User: Which surface does this 90-residue minibinder cover? Its target is a pentapeptide repeat-containing protein from an unclassified Streptomyces, possibly just one domain.

Target: MADTMSAMDKVVTAKEDLASRRRYAALQRESFDGGHLASMRLQQVWFTRCTFRRADLRQATLDGCRFKLCDLRGANLSGASLRGVCLAGCDLTGAGLRGRS

Starting binder: MRRMLVDIDIEEPEEEFERFRRSPELRRLVRGYRVEPGIAVTEDGRIRYTISVDVPEEDVDEFIRRVKEIARELGIDLREVTATPFKRLN

Predicted structure:
């Protein structure tokens, strides 16, 4: 998805720009709906009011992420790594979580 | 005991954020809490600086009151202070 790829470019840019300042990168109001994000390495990113409706996050590495007020309805998180993830005010209705550990 | 994520937002300039973050008053207040600073570029190109603090729900009202008092004493205009229930996965 073209919009999903644009959002991912912002994640990479934010992480690169902010890592040397010892601060966490935050993305606000981005859409990853229907995104093809399987096996992606997205660790240490904060998402605020982002959407991941029906996104494919199978086997993604999400360790240390924060999701604040995000819409994850129908997202497929099977096999994803979620160590240290913080969820605040998120909607996980219908999200697939099988095999996560 | 329910945990709250308190986000303290300060809009540019960075010097004002650093003066707040480094103040002895804020350092004393947040001692013993998990604290993480962050930065975001908003859609209009402005920079928002955030201090995120993990606070027990019973402490939130007093914690926010003290944050606002410290900001007032330092002449710092807080953009926003919010508290959101959260869950940390292990």
């Amino acid at each position: 998805m073209a919009d999903t790829m644009s959002a991912m470019d912002k994640v990479v840019t934010a992480k690169e720009d902010l890592a040397s300042r010892r601060r966490y990168a935050a993305l606000q109001r981005e859409s990853f709906d229907g995104g093809h994000l399987a096996s992606m390495r997205l660790q240490q990113v904060w998402f605020t009011r982002c959407t991941f409706r029906r996104a494919d996050l199978r086997q993604a590495t999400l360790d240390g992420c924060r999701f604040k007020l995000c819409d994850l309805r129908g997202a497929n998180l099977s096999g994803a790594s979620l160590r240290g993830v913080c969820l605040a005010g998120c909607d996980l209705t219908g999200a697939g979580l099988r095999g996560r550990s | 005991m329910r945990r709250m994520l308190v986000d303290i937002d300060i809009e540019e300039p960075e010097e004002e954020f650093e003066r707040f973050r480094r103040s002895p008053e804020l350092r004393r207040l947040v001692r013993g809490y998990r604290v993480e600073p962050g930065i975001a570029v908003t859609e209009d190109g402005r920079i928002r600086y955030t201090i995120s603090v993990d606070v027990p729900e019973e402490d939130v009202d007093e914690f926010i009151r003290r944050v606002k008092e410290i900001a007032r004493e330092l002449g710092i205009d807080l953009r926003e202070v919010t508290a959101t229930p959260f869950k940390r996965l292990n």

Model: It covers a face bearing the target's Y24, W46, R66 and K68, and pairs with the strand from G84 to A88. Every structure and outcome here is computed, not measured.

User: The first mutant has E to V at position 36 and F to L at position 86. E36 rests against the target's Y24 and W46, and F86 against C86 and A88. Is it correct that this outperforms the start?

Model: No, it is predicted to underperform, with no reliable pose. Either edit could be responsible.

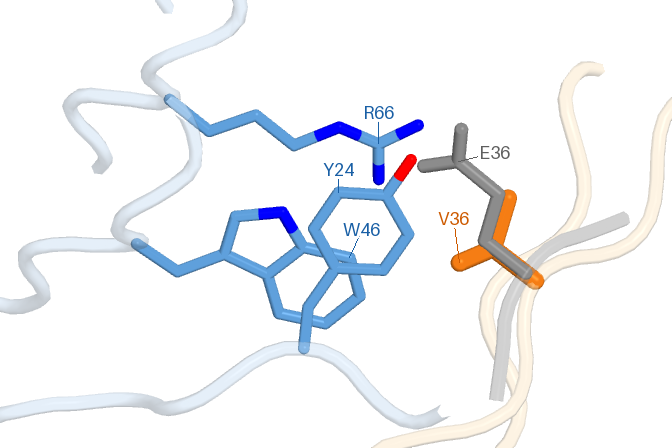
E to V at position 36, overlaid on the earlier pose near Y24, W46 and R66, with the old side chain gray, the new orange and target residues blue. Dashes in these pictures mark polar contacts in a single prediction; the description keeps to bonds found in a majority of the models.

User: Do L to A at position 89 and N to L at position 90 push affinity up or down? L89 contacts the target's L82 and V85, while N90 grazes R83 and G84.

Model: Down, by prediction. The placement becomes uncertain, perhaps because alanine cannot cover that hydrophobic patch, though the edits are not separated.

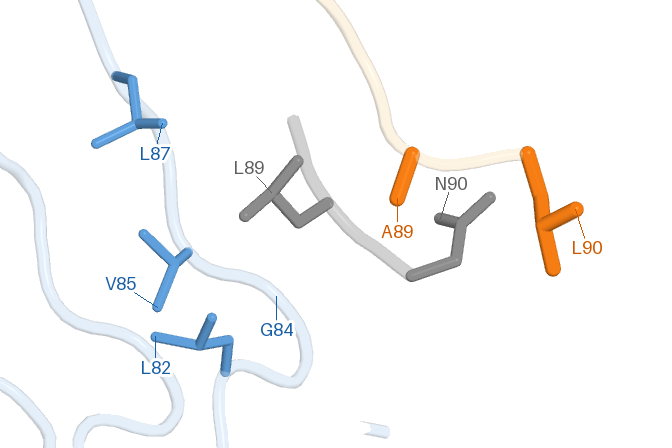
L to A at position 89 and N to L at position 90, overlaid on the earlier pose near target L82 and V85.

User: Do I to M at position 39 and V to I at position 41 cost any binding? On the second strand, I39 contacts the target's L18 and pairs with Y24's backbone; V41 has no steady partner.

Model: No, predicted binding improves, and both edits carry forward. M39 only brushes the target's R21 and Y24 through A26, and I41 brushes A26, which hardly explains the gain.

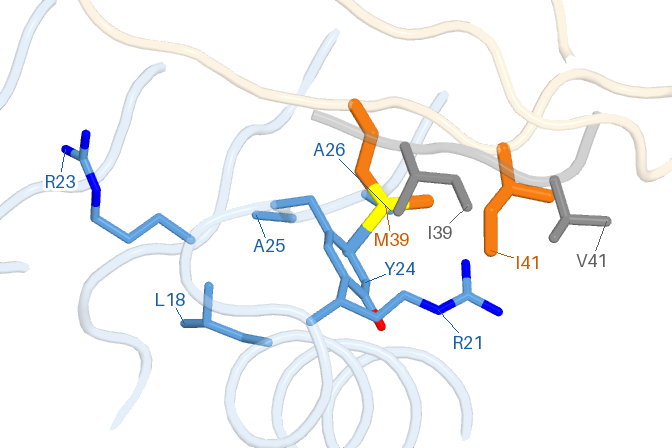
I to M at position 39 and V to I at position 41, with target L18, Y24 and A26.

User: Would you expect D to E at position 7 to help? On the first strand, D7 forms salt bridges with the target's R66 and K68.

Model: No, it should hinder engagement severely. No dependable pose emerges despite the preserved charge, suggesting that aspartate's shorter reach matters.

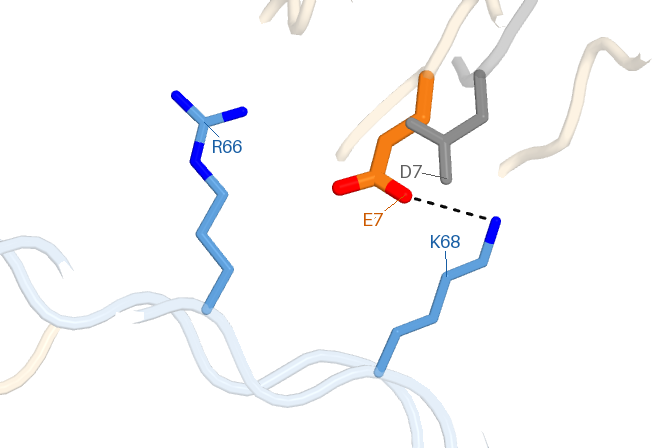
D to E at position 7, with target R66 and K68.

User: Loop residue E36 now just grazes the target's W46 and R66. Does E to H at position 36 outperform the best design so far?

Model: No, it is predicted to do far worse, without settling into a pose. Losing an acid near R66 might matter, but such faint contacts explain little.

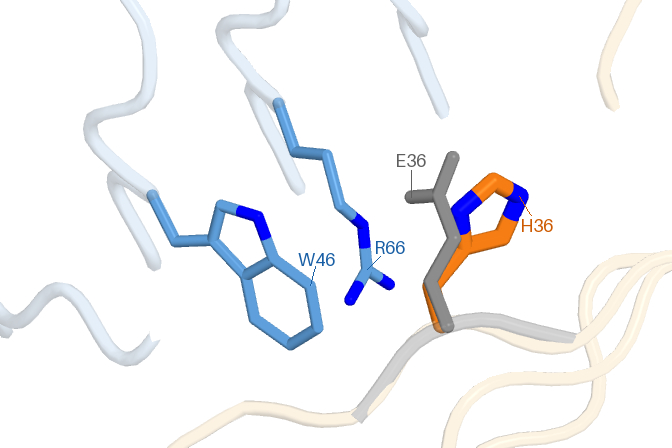
E to H at position 36, overlaid on the earlier pose near target W46 and R66.

User: Which way do R to S at position 88 and L to Y at position 89 move affinity? R88 lies against the target's G84, and L89 against L82, V85 and L87.

Model: Sharply down in the prediction, leaving no trustworthy pose. Tyrosine may be too bulky for that patch, although serine could share the blame.

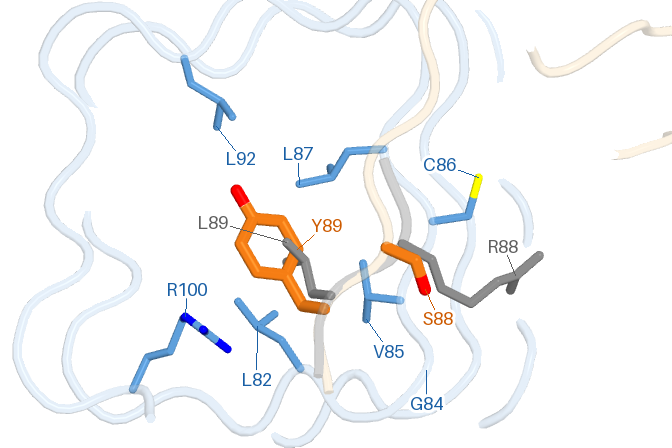
R to S at position 88 and L to Y at position 89, with target L82, G84, V85 and L87.

User: Does N to E at position 90 cost anything? This terminal residue hydrogen-bonds to the backbone of the target's S101.

Model: No, predicted binding holds, and N90 stays. Glutamate merely skims the target's L82, R83 and G84, so that hydrogen bond seems dispensable.

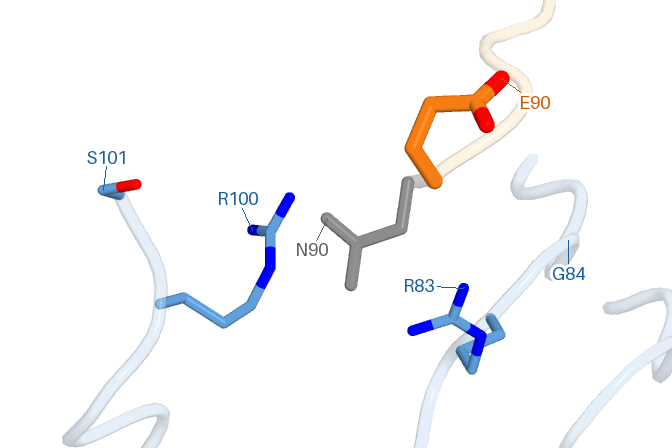
N to E at position 90, with target R83, G84 and S101.

User: Should F to M at position 86 help? F86, on the fourth strand, lies against the target's C86 and A88.

Model: Yes, it should, and it carries forward. Methionine keeps those partners, the binder's L5 now reaches them too, and its E36 hydrogen-bonds to the target's Y24. Removing the rigid ring may allow a closer fit.

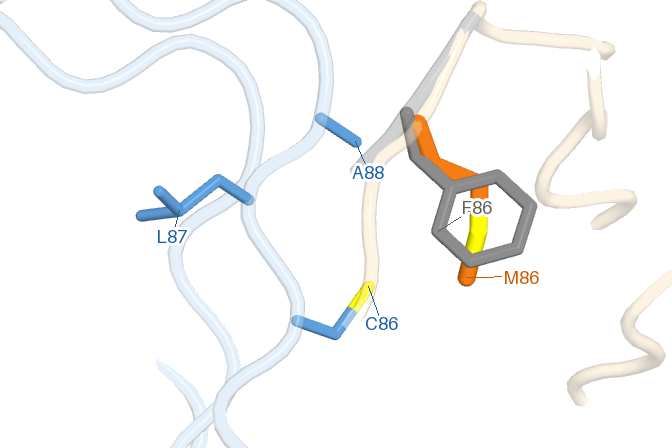
F to M at position 86, with target C86, L87 and A88.

User: Do M to I at position 39 and T to R at position 82 beat the best design so far? M39 now contacts the target's R23 and pairs with Y24 and A26; T82 hydrogen-bonds to K68.

Model: No, the mutant is predicted to fall far behind, with no credible pose. The starting design accommodates I39, so I suspect repulsion between the new arginine and the target's K68, though neither edit is isolated.

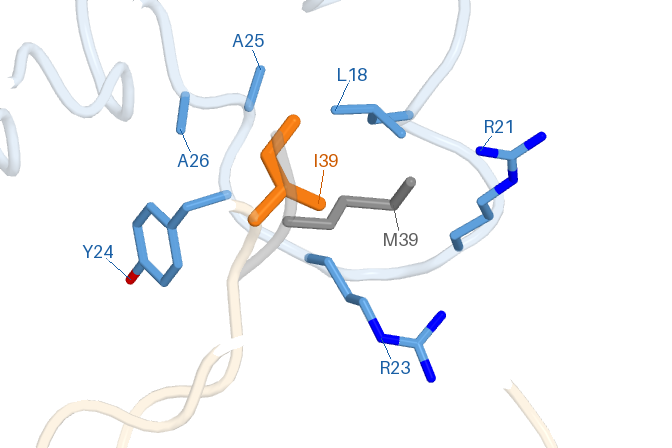
M to I at position 39, overlaid on the earlier pose near target R23, Y24 and A26.

User: Does G to P at position 38 raise or lower affinity? This loop glycine scarcely reaches the target's Y24 and W46.

Model: It raises predicted affinity and is kept. The pose shifts: P38 meets the target's M8 and pairs with V12's backbone, while the binder's F17 and R21 engage V11 and M8 respectively. Salt bridges to the target's R23 and the E36 hydrogen bond to Y24 disappear. Proline may stiffen the loop into a shape suiting the target's N-terminal segment.

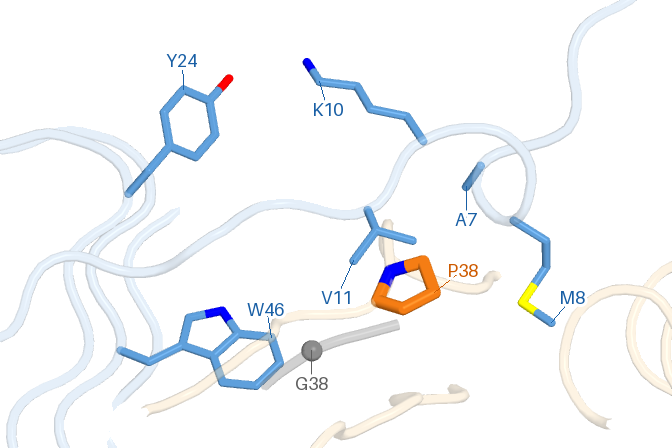
G to P at position 38, with target M8, V11, Y24 and W46.

User: Is there a cost to D to Y at position 7? D7 still bridges the target's R66 and K68.

Model: Yes, a large predicted loss, with no convincing pose. Tyrosine is neutral and bulky; together with the glutamate result, this suggests the site needs a short acid.

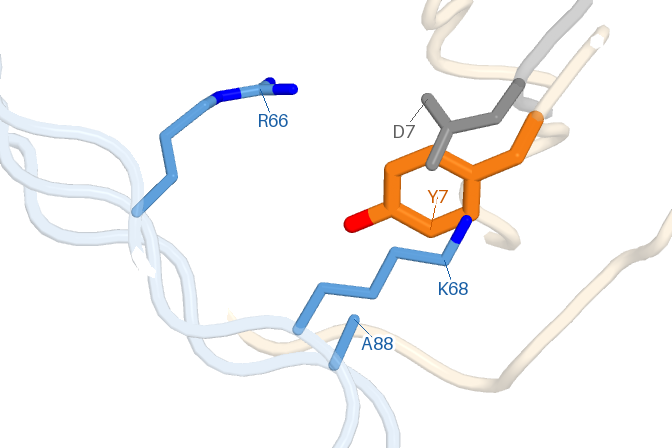
D to Y at position 7, with target R66, K68 and A88.

User: Would M to S at position 39 help? M39 now nestles among the target's V12, A14 and W46.

Model: No, it should hurt badly. Serine touches only W46, which gains the binder's P37 but loses its I41 and T50. A small polar group probably leaves this hydrophobic site underfilled.

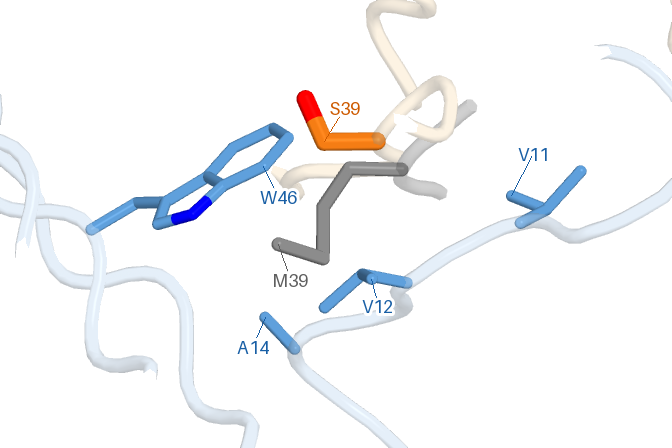
M to S at position 39, with target V12, A14 and W46.

User: Does M to Q at position 39, at that same site, outperform the best design so far?

Model: No, it is predicted to be far weaker. Glutamine also retains only W46, and the binder's L26 loses the target's M8. Since glutamine approaches methionine in length, nonpolar character seems to matter too.

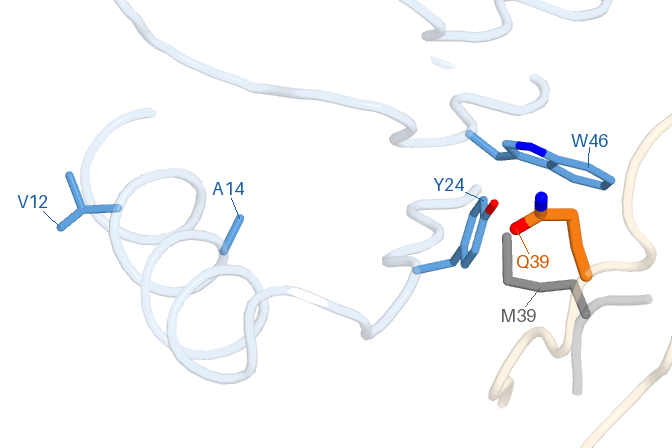
M to Q at position 39, with target V12, A14 and W46.

User: Do E to L at position 36 and L to I at position 89 send affinity up or down? E36 now grazes the target's A7; L89 contacts L82, V85 and L87 and pairs with the backbone at G84 and V85.

Model: Far down, as modelled. L36 meets the target's R66 and C86, while the binder's L5 and D7 lose R66. I89 loses V85 and the backbone pairing. Either disruption could account for the drop.

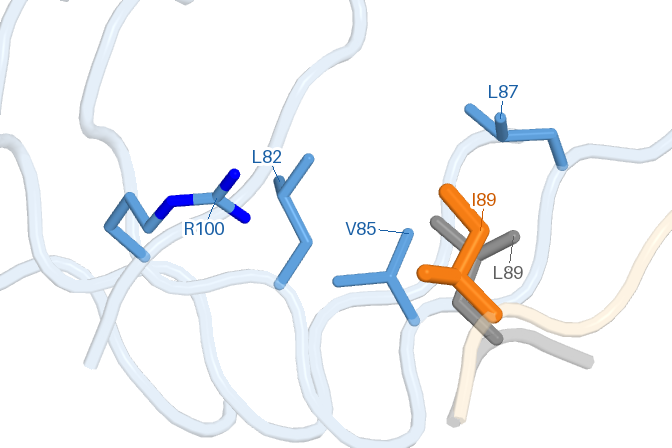
L to I at position 89, with target L82, V85 and L87.

User: Does M to A at position 86 cost binding? M86 touches the target's C86 and A88.

Model: No, computed binding is about level, and M86 stays. Alanine keeps only A88, so methionine's earlier gain may owe more to shedding the ring than to its own packing.

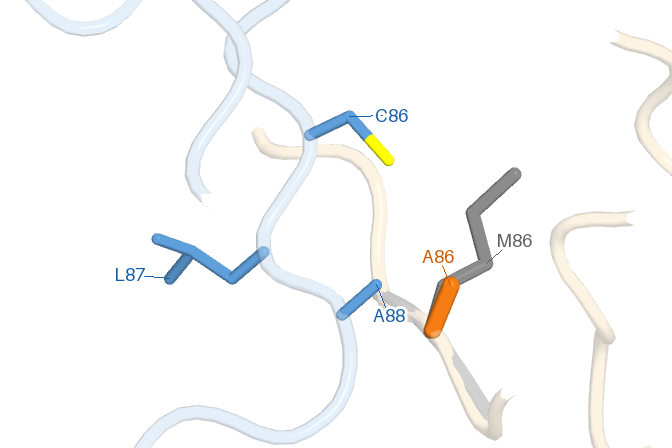
M to A at position 86, with target C86 and A88.

User: Would you expect R to Y at position 3 and K to I at position 87 to help? R3 has no steady target contact, and K87 pairs with the backbone of the target's L87.

Model: Yes, they should, and both are kept. Y3 has no steady partner either, I87 preserves the pairing, and the binder's R88 gains a hydrogen bond to the target's G84 backbone. Isoleucine may stabilize the strand, but neither edit can be credited alone.

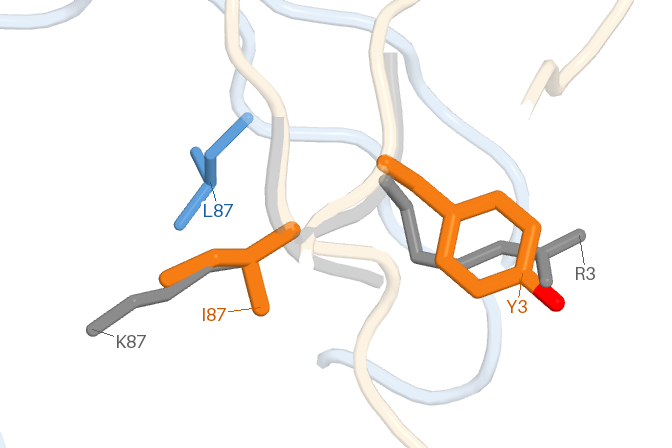
R to Y at position 3 and K to I at position 87, with target L87.

User: Do S to T at position 52 and R to K at position 88 outperform the best design so far? S52 hydrogen-bonds to the target's R66, and R88 to G84's backbone.

Model: No, predicted binding is weaker. T52 keeps its bond, while K88 loses G84 and only skims V85 and C86. That implicates lysine without clearing threonine.

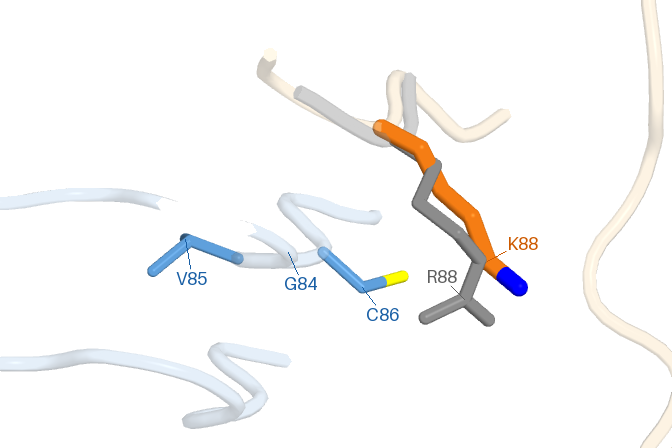
R to K at position 88, with target G84, V85 and C86.

User: Which design comes out best overall?

Model: The one carrying Y3, P38, M39, I41, M86 and I87, predicted to bind far better than the start, with a confidently modelled interface.

Final binder: MRYMLVDIDIEEPEEEFERFRRSPELRRLVRGYRVEPPMAITEDGRIRYTISVDVPEEDVDEFIRRVKEIARELGIDLREVTATPMIRLN

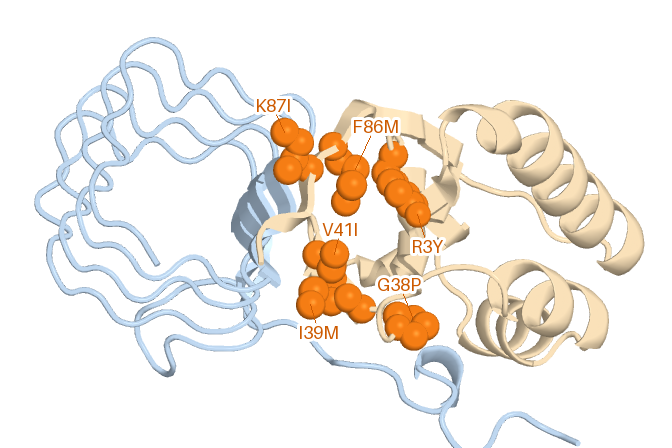
The final complex, with the target pale blue, the binder pale orange and changed side chains as orange spheres.

User: What does this target want from a binder?

Model: The predictions favor aspartate at position 7 facing the target's R66 and K68, proline at 38 against M8, and nonpolar methionine at 39 among V12, A14 and W46. They favor backbone pairing with the target's G84 to G89, with methionine or alanine at 86 rather than phenylalanine. Less certainly, because those edits come in pairs, they favor I87, R88 and L89, the last covering the target's L82, V85 and L87. Position 90 tolerates glutamate. They argue against lengthening or neutralizing D7, small or polar residues at 39, histidine at 36 and, tentatively, hydrophobic residues at 36 or a positive charge at 82.